Scientist: Which surface does this minibinder cover? Its target is a predicted signal-transduction protein containing CBS domains, from Alphaproteobacteria.

Target sequence: MTLTIIPDAIRAQTLVTVTPSDSVRATVRLMTERRIGAVPVVGPDGALVGIFTERDVMCRVVDRDLDPATTPVGQVMTASPKTATPDWPILKALEHMADGGYRHLPVVDNGKLLAIVSIRDLYAAVTGKLEDDILALSSGML

Starting binder: SERERIRQGQRFVRDNAGQLHAALQQAKRMPASGDPDLERLAGAFLIALVAVLDGDPDKRRTLIDLARAVLAQ

In silico complex, binder last:
Amino acid sequence: MTLTIIPDAIRAQTLVTVTPSDSVRATVRLMTERRIGAVPVVGPDGALVGIFTERDVMCRVVDRDLDPATTPVGQVMTASPKTATPDWPILKALEHMADGGYRHLPVVDNGKLLAIVSIRDLYAAVTGKLEDDILALSSGML
Amino acid sequence: SERERIRQGQRFVRDNAGQLHAALQQAKRMPASGDPDLERLAGAFLIALVAVLDGDPDKRRTLIDLARAVLAQ
């Protein structure tokens, strides 16, 4: 059984992105409205240049006493983040996120950002598949 | 053969389905606790279960040990 990030954990999605010049305040409002904990930061050509997370708000904005209205996301984001390709096995992605201590992973193919996947998305996909497999094996078919 | 190892792994999971299903339900809740040791234990259990289903005969004892540890949480 080999589950991959796309399509097994996440499908093609309309991406919620920001640019490095967007303010932290506007970005946080967008994140709150969309109920997302991380947002990819893209350059003028749509290329991924960073990732900005709820943890960054706490550690790099609030803790540094920066004004969210005047601070650009590019100043406080994680630049050049670790990325995956859509065909990564989900378990590989889980191991990398655990080792690196991050909970969101941009998915890039040929320089193009396709999605951002959370550790929760990966966990749900793996546990859902395993539950289906156990039930199928125990029932002899279903 | 690889096919035979996969079938044997599937039989092992079938033979232990009740325990493994219960452990899986508990493992689903453990990452939300925020405890990194619990998240690591849940991840190890899932990895072992995948390995046994993929036909790794050396992970069967590990899987049962991890299932018991998960259920003890």

Colleague: Mainly a helical stretch of the target, where Y123, V126, T127, L130, L135 and L137 offer a largely nonpolar surface, interrupted by the acidic E131. The binder's first two helices lie against it, and the second also reaches target M1, L91, E95 and R103. All structures and binding outcomes here are computed, with nothing measured in a lab.

Scientist: As a first step, does K28R+L53F in the binder favour binding or disfavour it?

Colleague: Neither, the prediction suggests, so the starting design remains the running best. On helix 1, R28 keeps lysine's salt bridge to target E131 and adds hydrogen bonds to T127. On helix 2, L53 only grazes the target, whereas F53 rests against its M1, L130, D133, I134 and L137. The added contacts bring no evident benefit.

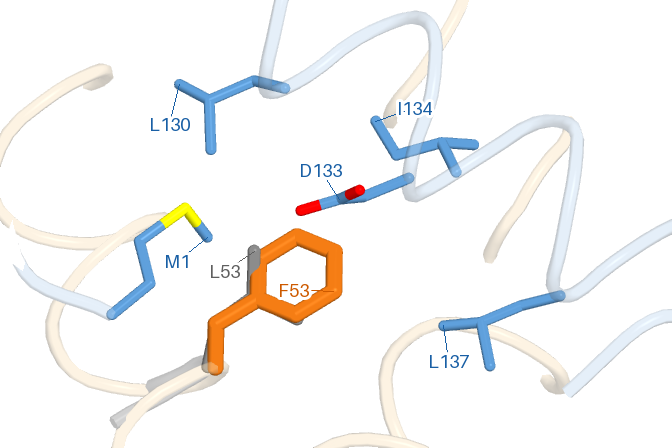
L53F is shown with the old side chain in gray, the new one in orange, and target M1, L130, D133, I134 and L137 in blue. These views use one predicted model apiece and draw its polar contacts as dashes; the description keeps to bonds found in a majority of the models.

Scientist: Assume H21F is introduced. Is binding predicted to drop?

Colleague: Yes, it's predicted to drop sharply. H21, on helix 1, hydrogen-bonds to target E131 and touches L135. With phenylalanine, the binder has no reliable placement. That ring cannot make the hydrogen bond and may fit poorly beside the acid, though this is inference.

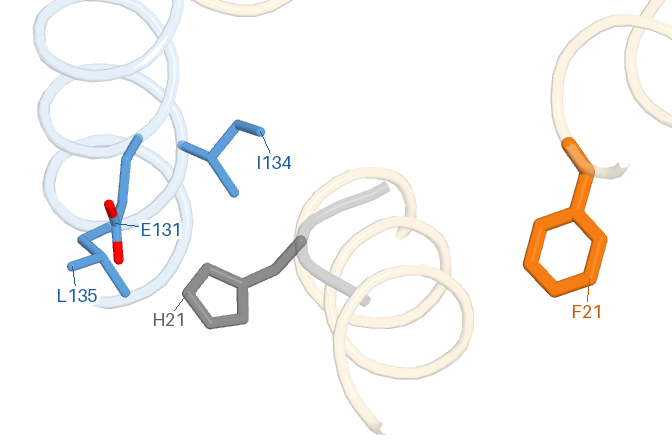
H21F is overlaid on the earlier design's pose, beside target E131, I134 and L135.

Scientist: Can you tell me whether H21I+L46K makes this a weaker binder?

Colleague: Yes, far weaker in the prediction, with no dependable bound arrangement. Besides removing the histidine, it puts a charge on helix 2 where L46 nestles among target Y123, V126, T127 and L130. Burying lysine there is probably costly, but either edit could be responsible.

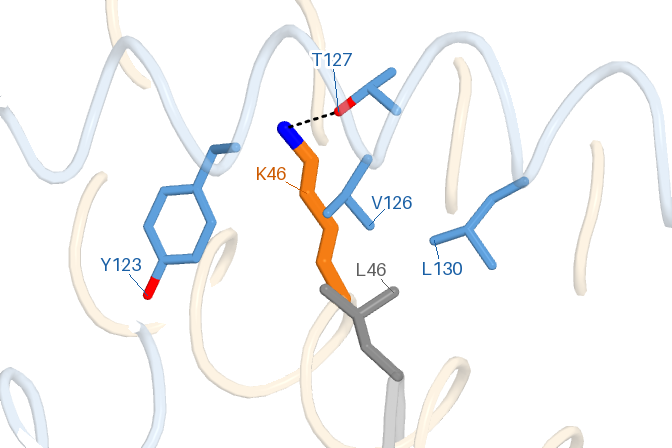
L46K is shown with target Y123, V126, T127 and L130.

Scientist: How should R14K+L46I rank against the running best?

Colleague: About level in predicted binding, so it isn't kept. K14, on helix 1, leans on target L137 as arginine does. I46 retains target Y123, V126 and T127 but loses L130. Both edits preserve the side chain's general chemistry, which may explain the tolerance.

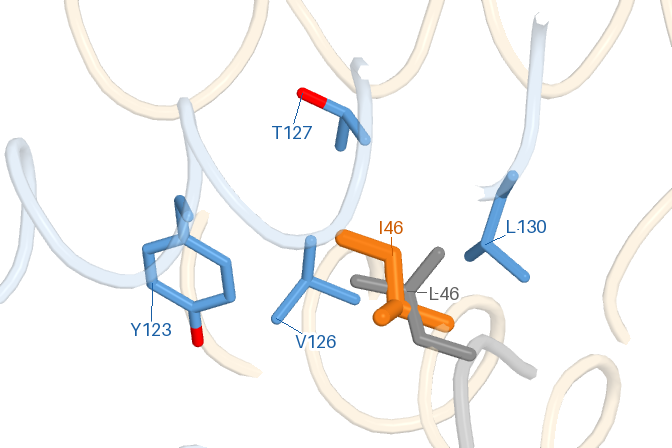
L46I is shown with target Y123, V126, T127 and L130.

Scientist: Weaker or stronger: the binder with E39D+D54P?

Colleague: Much weaker, as modelled, and its placement becomes uncertain. Both positions are on helix 2, where E39 forms a salt bridge with target R103 and D54 hydrogen-bonds to the backbone of target M1. Aspartate has less reach and proline can distort a helix, but their effects can't be separated here.

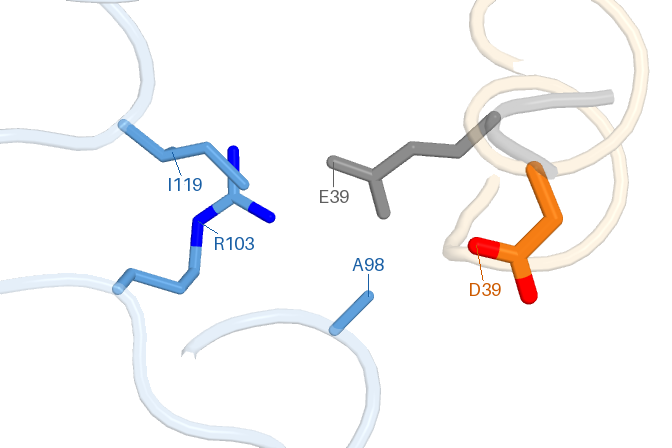
E39D is overlaid on the earlier design's pose, near target A98, R103 and I119.

Scientist: Is P31L something I'd regret ordering, binding-wise?

Colleague: No, predicted binding improves, and this becomes the running best. Proline and leucine at this helix 1 position both touch target Y123, so the contacts alone don't explain the gain. Leucine may fit the aromatic ring better, or suit the helical backbone better.

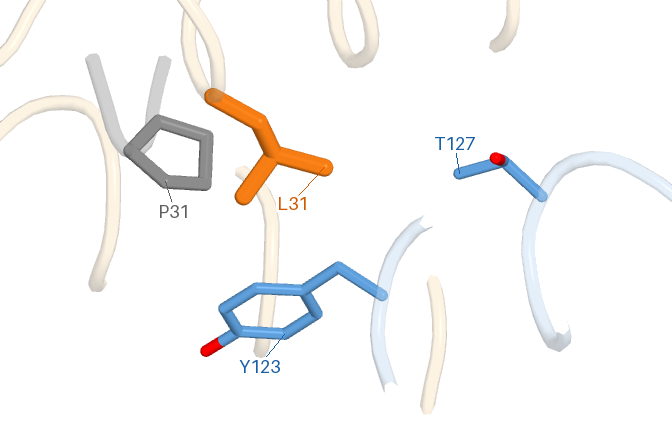
P31L appears beside target Y123 and T127.

Scientist: With L31 carried forward, does R14A+L31M favour binding or disfavour it?

Colleague: It disfavours predicted binding. A14 still touches target L137 and M31 still touches target Y123, so no lost partner accounts for it. Alanine's smaller surface or methionine's greater flexibility could contribute.

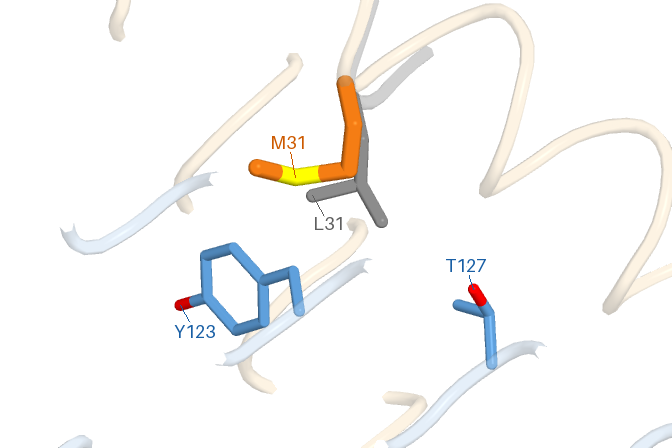
L31M appears beside target Y123 and T127.

Scientist: Suppose the next step is D54E. Is binding predicted to drop?

Colleague: No, it's predicted to stay about level, and D54 stays. The longer glutamate loses the hydrogen bond to target M1, and binder V50 loses its contact with that residue too. This suggests that holding M1 matters little.

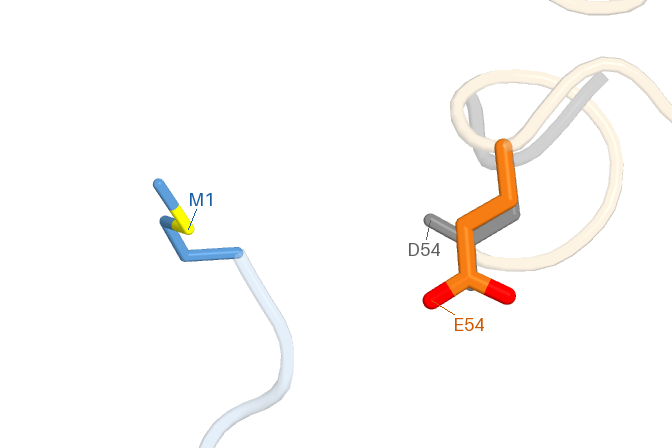
D54E is shown with target M1.

Scientist: I wonder whether V13Y+R14M makes the binder weaker.

Colleague: Not weaker, just roughly equivalent in the prediction, so neither edit is kept. On helix 1, Y13 touches target I134 where valine touches L137, while M14 maintains the contact with L137. Binder K28 gains packing against target E131, but binder L24 loses its contacts with T127, L130 and E131. The shifts may offset one another.

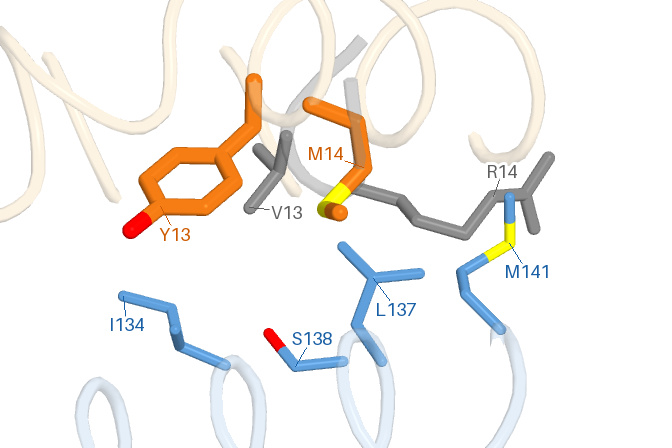
V13Y+R14M is shown with target I134, L137, S138 and M141.

Scientist: Where should V13F rank against the running best?

Colleague: Far below it in predicted binding. F13 keeps valine's contact with target L137, but binder Q10 and R14 lose theirs. Binder V50 also lets go of target M1, while binder L49 gains target I134. The ring may displace its neighbours from L137. Size alone is an incomplete explanation, since tyrosine is tolerated here alongside R14M.

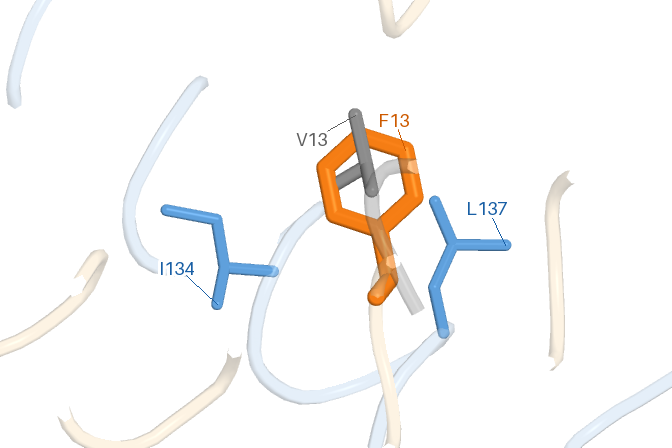
V13F appears beside target I134 and L137.

Scientist: Weaker or stronger with L46F?

Colleague: Weaker, by prediction. F46 meets the same target residues as leucine, namely Y123, V126, T127 and L130, so the contacts give no clear cause. With isoleucine tolerated earlier, I'd infer that this patch prefers a medium aliphatic side chain to a rigid ring.

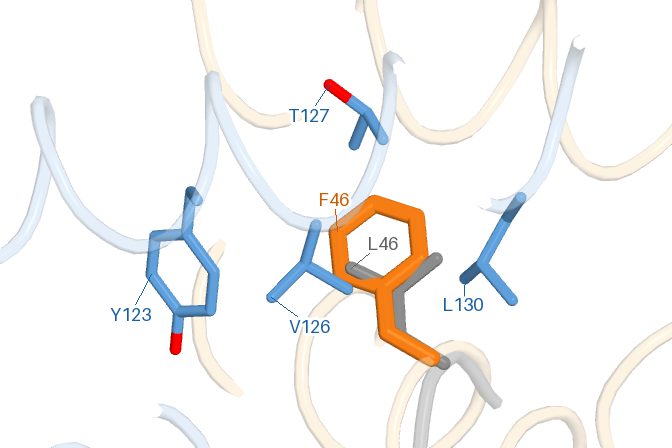
L46F is shown with target Y123, V126, T127 and L130.

Scientist: Would I regret ordering L31K?

Colleague: Probably; predicted binding gets much worse. Lysine lies against target Y123 just as leucine does, so the partner is unchanged. Its charge may be poorly accommodated there, which would fit leucine's advantage at this position.

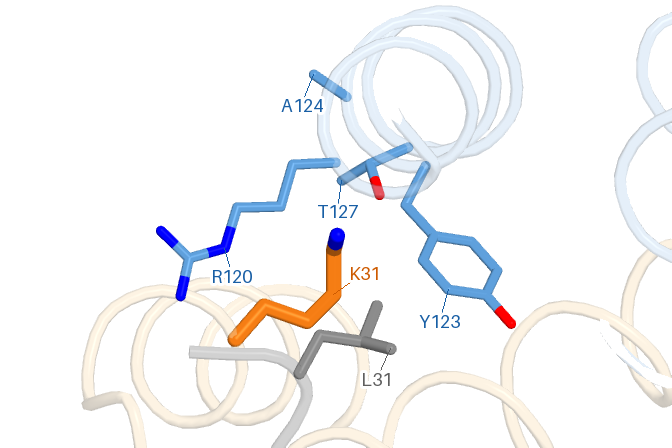
L31K is shown with target R120, Y123, A124 and T127.

Scientist: Does H21M+G43R favour binding or disfavour it?

Colleague: It favours predicted binding, and both edits join L31 in the running best. In the design this step starts from, H21 only brushes target E131 and I134, whereas M21 settles against both and L135. On helix 2, G43 scarcely reaches target Y123, while R43 lies against A98 and Y123 and hydrogen-bonds to the tyrosine. Binder E39 gains a hydrogen bond to Y123 too. Flexible methionine may fit where phenylalanine cannot, and arginine may fill space that glycine leaves empty, but neither edit can take the credit alone.

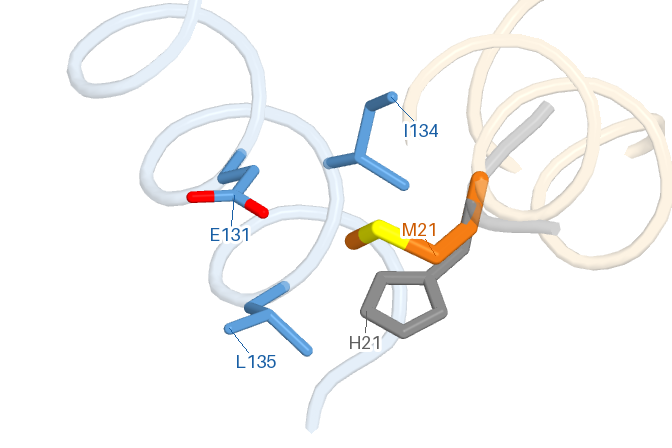
H21M appears beside target E131, I134 and L135.

Scientist: Assume M21Q+L46G is introduced. Is binding expected to drop?

Colleague: Yes, it's expected to drop steeply, and no trustworthy complex emerges. Glutamine puts a polar group where M21 meets target E131, I134 and L135. Glycine removes the side chain covering target V126, T127 and L130, and may loosen helix 2. Either could do the damage.

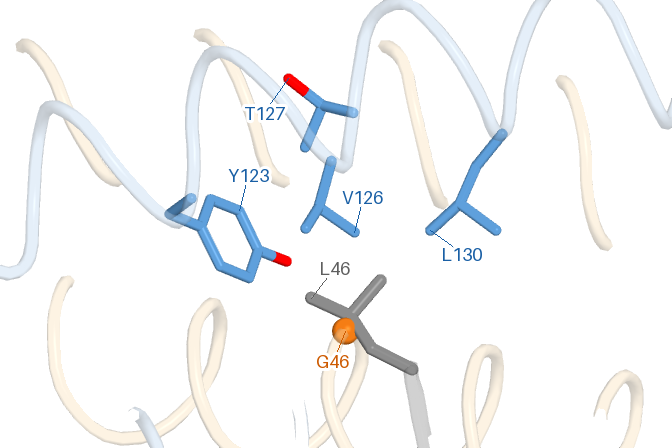
L46G is shown with target Y123, V126, T127 and L130.

Scientist: Could you tell me if L24R makes this a weaker binder?

Colleague: Yes, a far weaker one as modelled, with no convincing placement. L24, on helix 1, sits against target T127, L130 and E131. Arginine might seem a natural partner for that glutamate, but the position is probably too enclosed for a long, charged side chain.

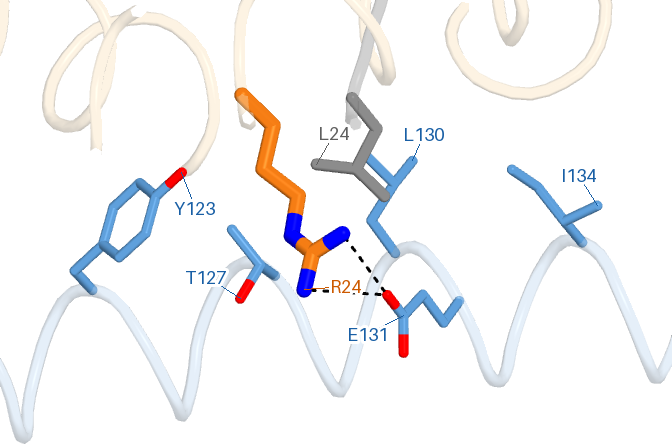
L24R is shown with target Y123, T127, L130, E131 and I134.

Scientist: How does L24F rank against the running best?

Colleague: Below it in predicted binding. F24 keeps leucine's partners and adds target I134, while binder A17 and L49 gain target S138 and I134, respectively. However, binder M21 loses target E131, and binder L46 loses target V126. The ring may win new contacts at the expense of the existing fit.

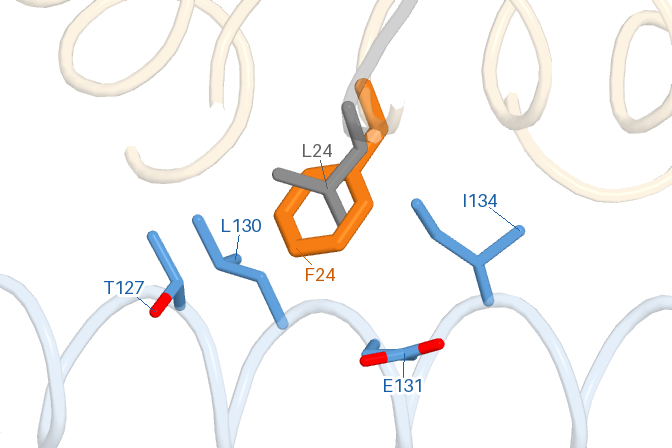
L24F is shown with target T127, L130, E131 and I134.

Scientist: Weaker or stronger: the binder with A32T?

Colleague: Neither, according to the prediction, so A32 stays. Alanine and threonine both lack a lasting target contact at this helix 1 position, which probably explains the indifference.

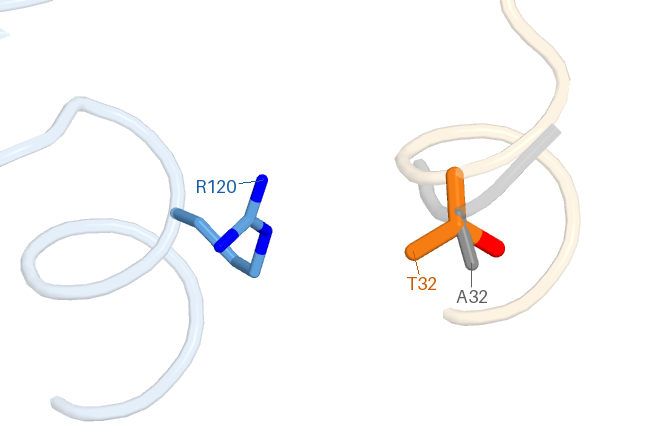
A32T is shown with target R120.

Scientist: Is A17G+L49F an order I'd regret?

Colleague: Not really; predicted binding is about unchanged, and the running best stands. On helix 1, A17 skims target I134 and S138, and glycine skims only I134. On helix 2, F49 adds target I134 to leucine's contact with L130. Binder L53 gains target D133, but binder L46 loses L130, so the packing seems merely redistributed.

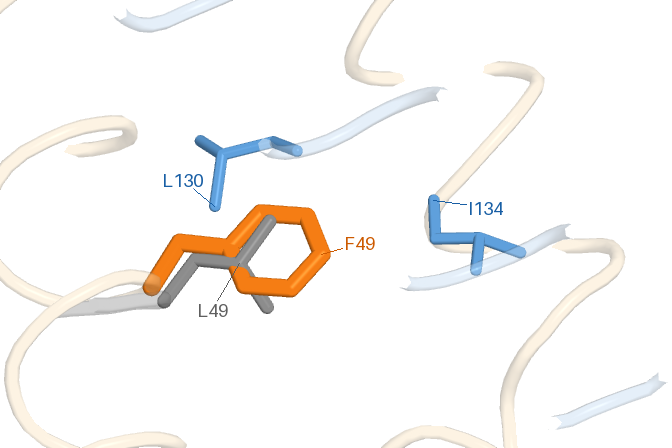
L49F appears beside target L130 and I134.

Scientist: Which design comes out best overall?

Colleague: The one carrying H21M+P31L+G43R. Its predicted binding is far better than the starting design's, and its interface is modelled with confidence.

Final binder: SERERIRQGQRFVRDNAGQLMAALQQAKRMLASGDPDLERLARAFLIALVAVLDGDPDKRRTLIDLARAVLAQ

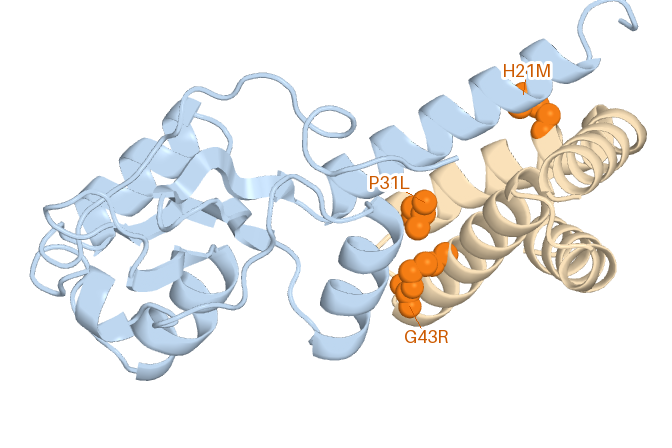
The whole final complex shows the target in pale blue and the binder in pale orange, with the H21M+P31L+G43R side chains as orange spheres.

Scientist: So what does this target want from a binder?

Colleague: The predictions favour a nonpolar core of moderately sized side chains. Binder L24 and L46 cover the area around target T127 and L130, supported by binder L49 and V50. Leucine fares best of the residues tried at 24, and leucine or isoleucine serves at 46. At one end, binder Q10, V13 and R14 gather around target L137. At the other, leucine at 31 is favoured against target Y123. Methionine at 21 and arginine at 43 are favoured as a pair, reaching target I134 and L135, and A98 and Y123, respectively.

Polar partners flank that core, with binder Q25 and K28 meeting target E131 and binder E39 meeting target R103 and Y123, though no step isolates their worth.

The predictions argue against positive charge at 24 or 31, and against phenylalanine at 13, 21, 24 or 46. Lysine or glycine at 46, isoleucine or glutamine at 21, R14A+L31M and E39D+D54P are suspect too, but only from paired edits. Extra contacts from rings at 49 or 53, also tried in pairs, bring no predicted gain, so a side chain's fit seems to matter more than how much of the target it touches.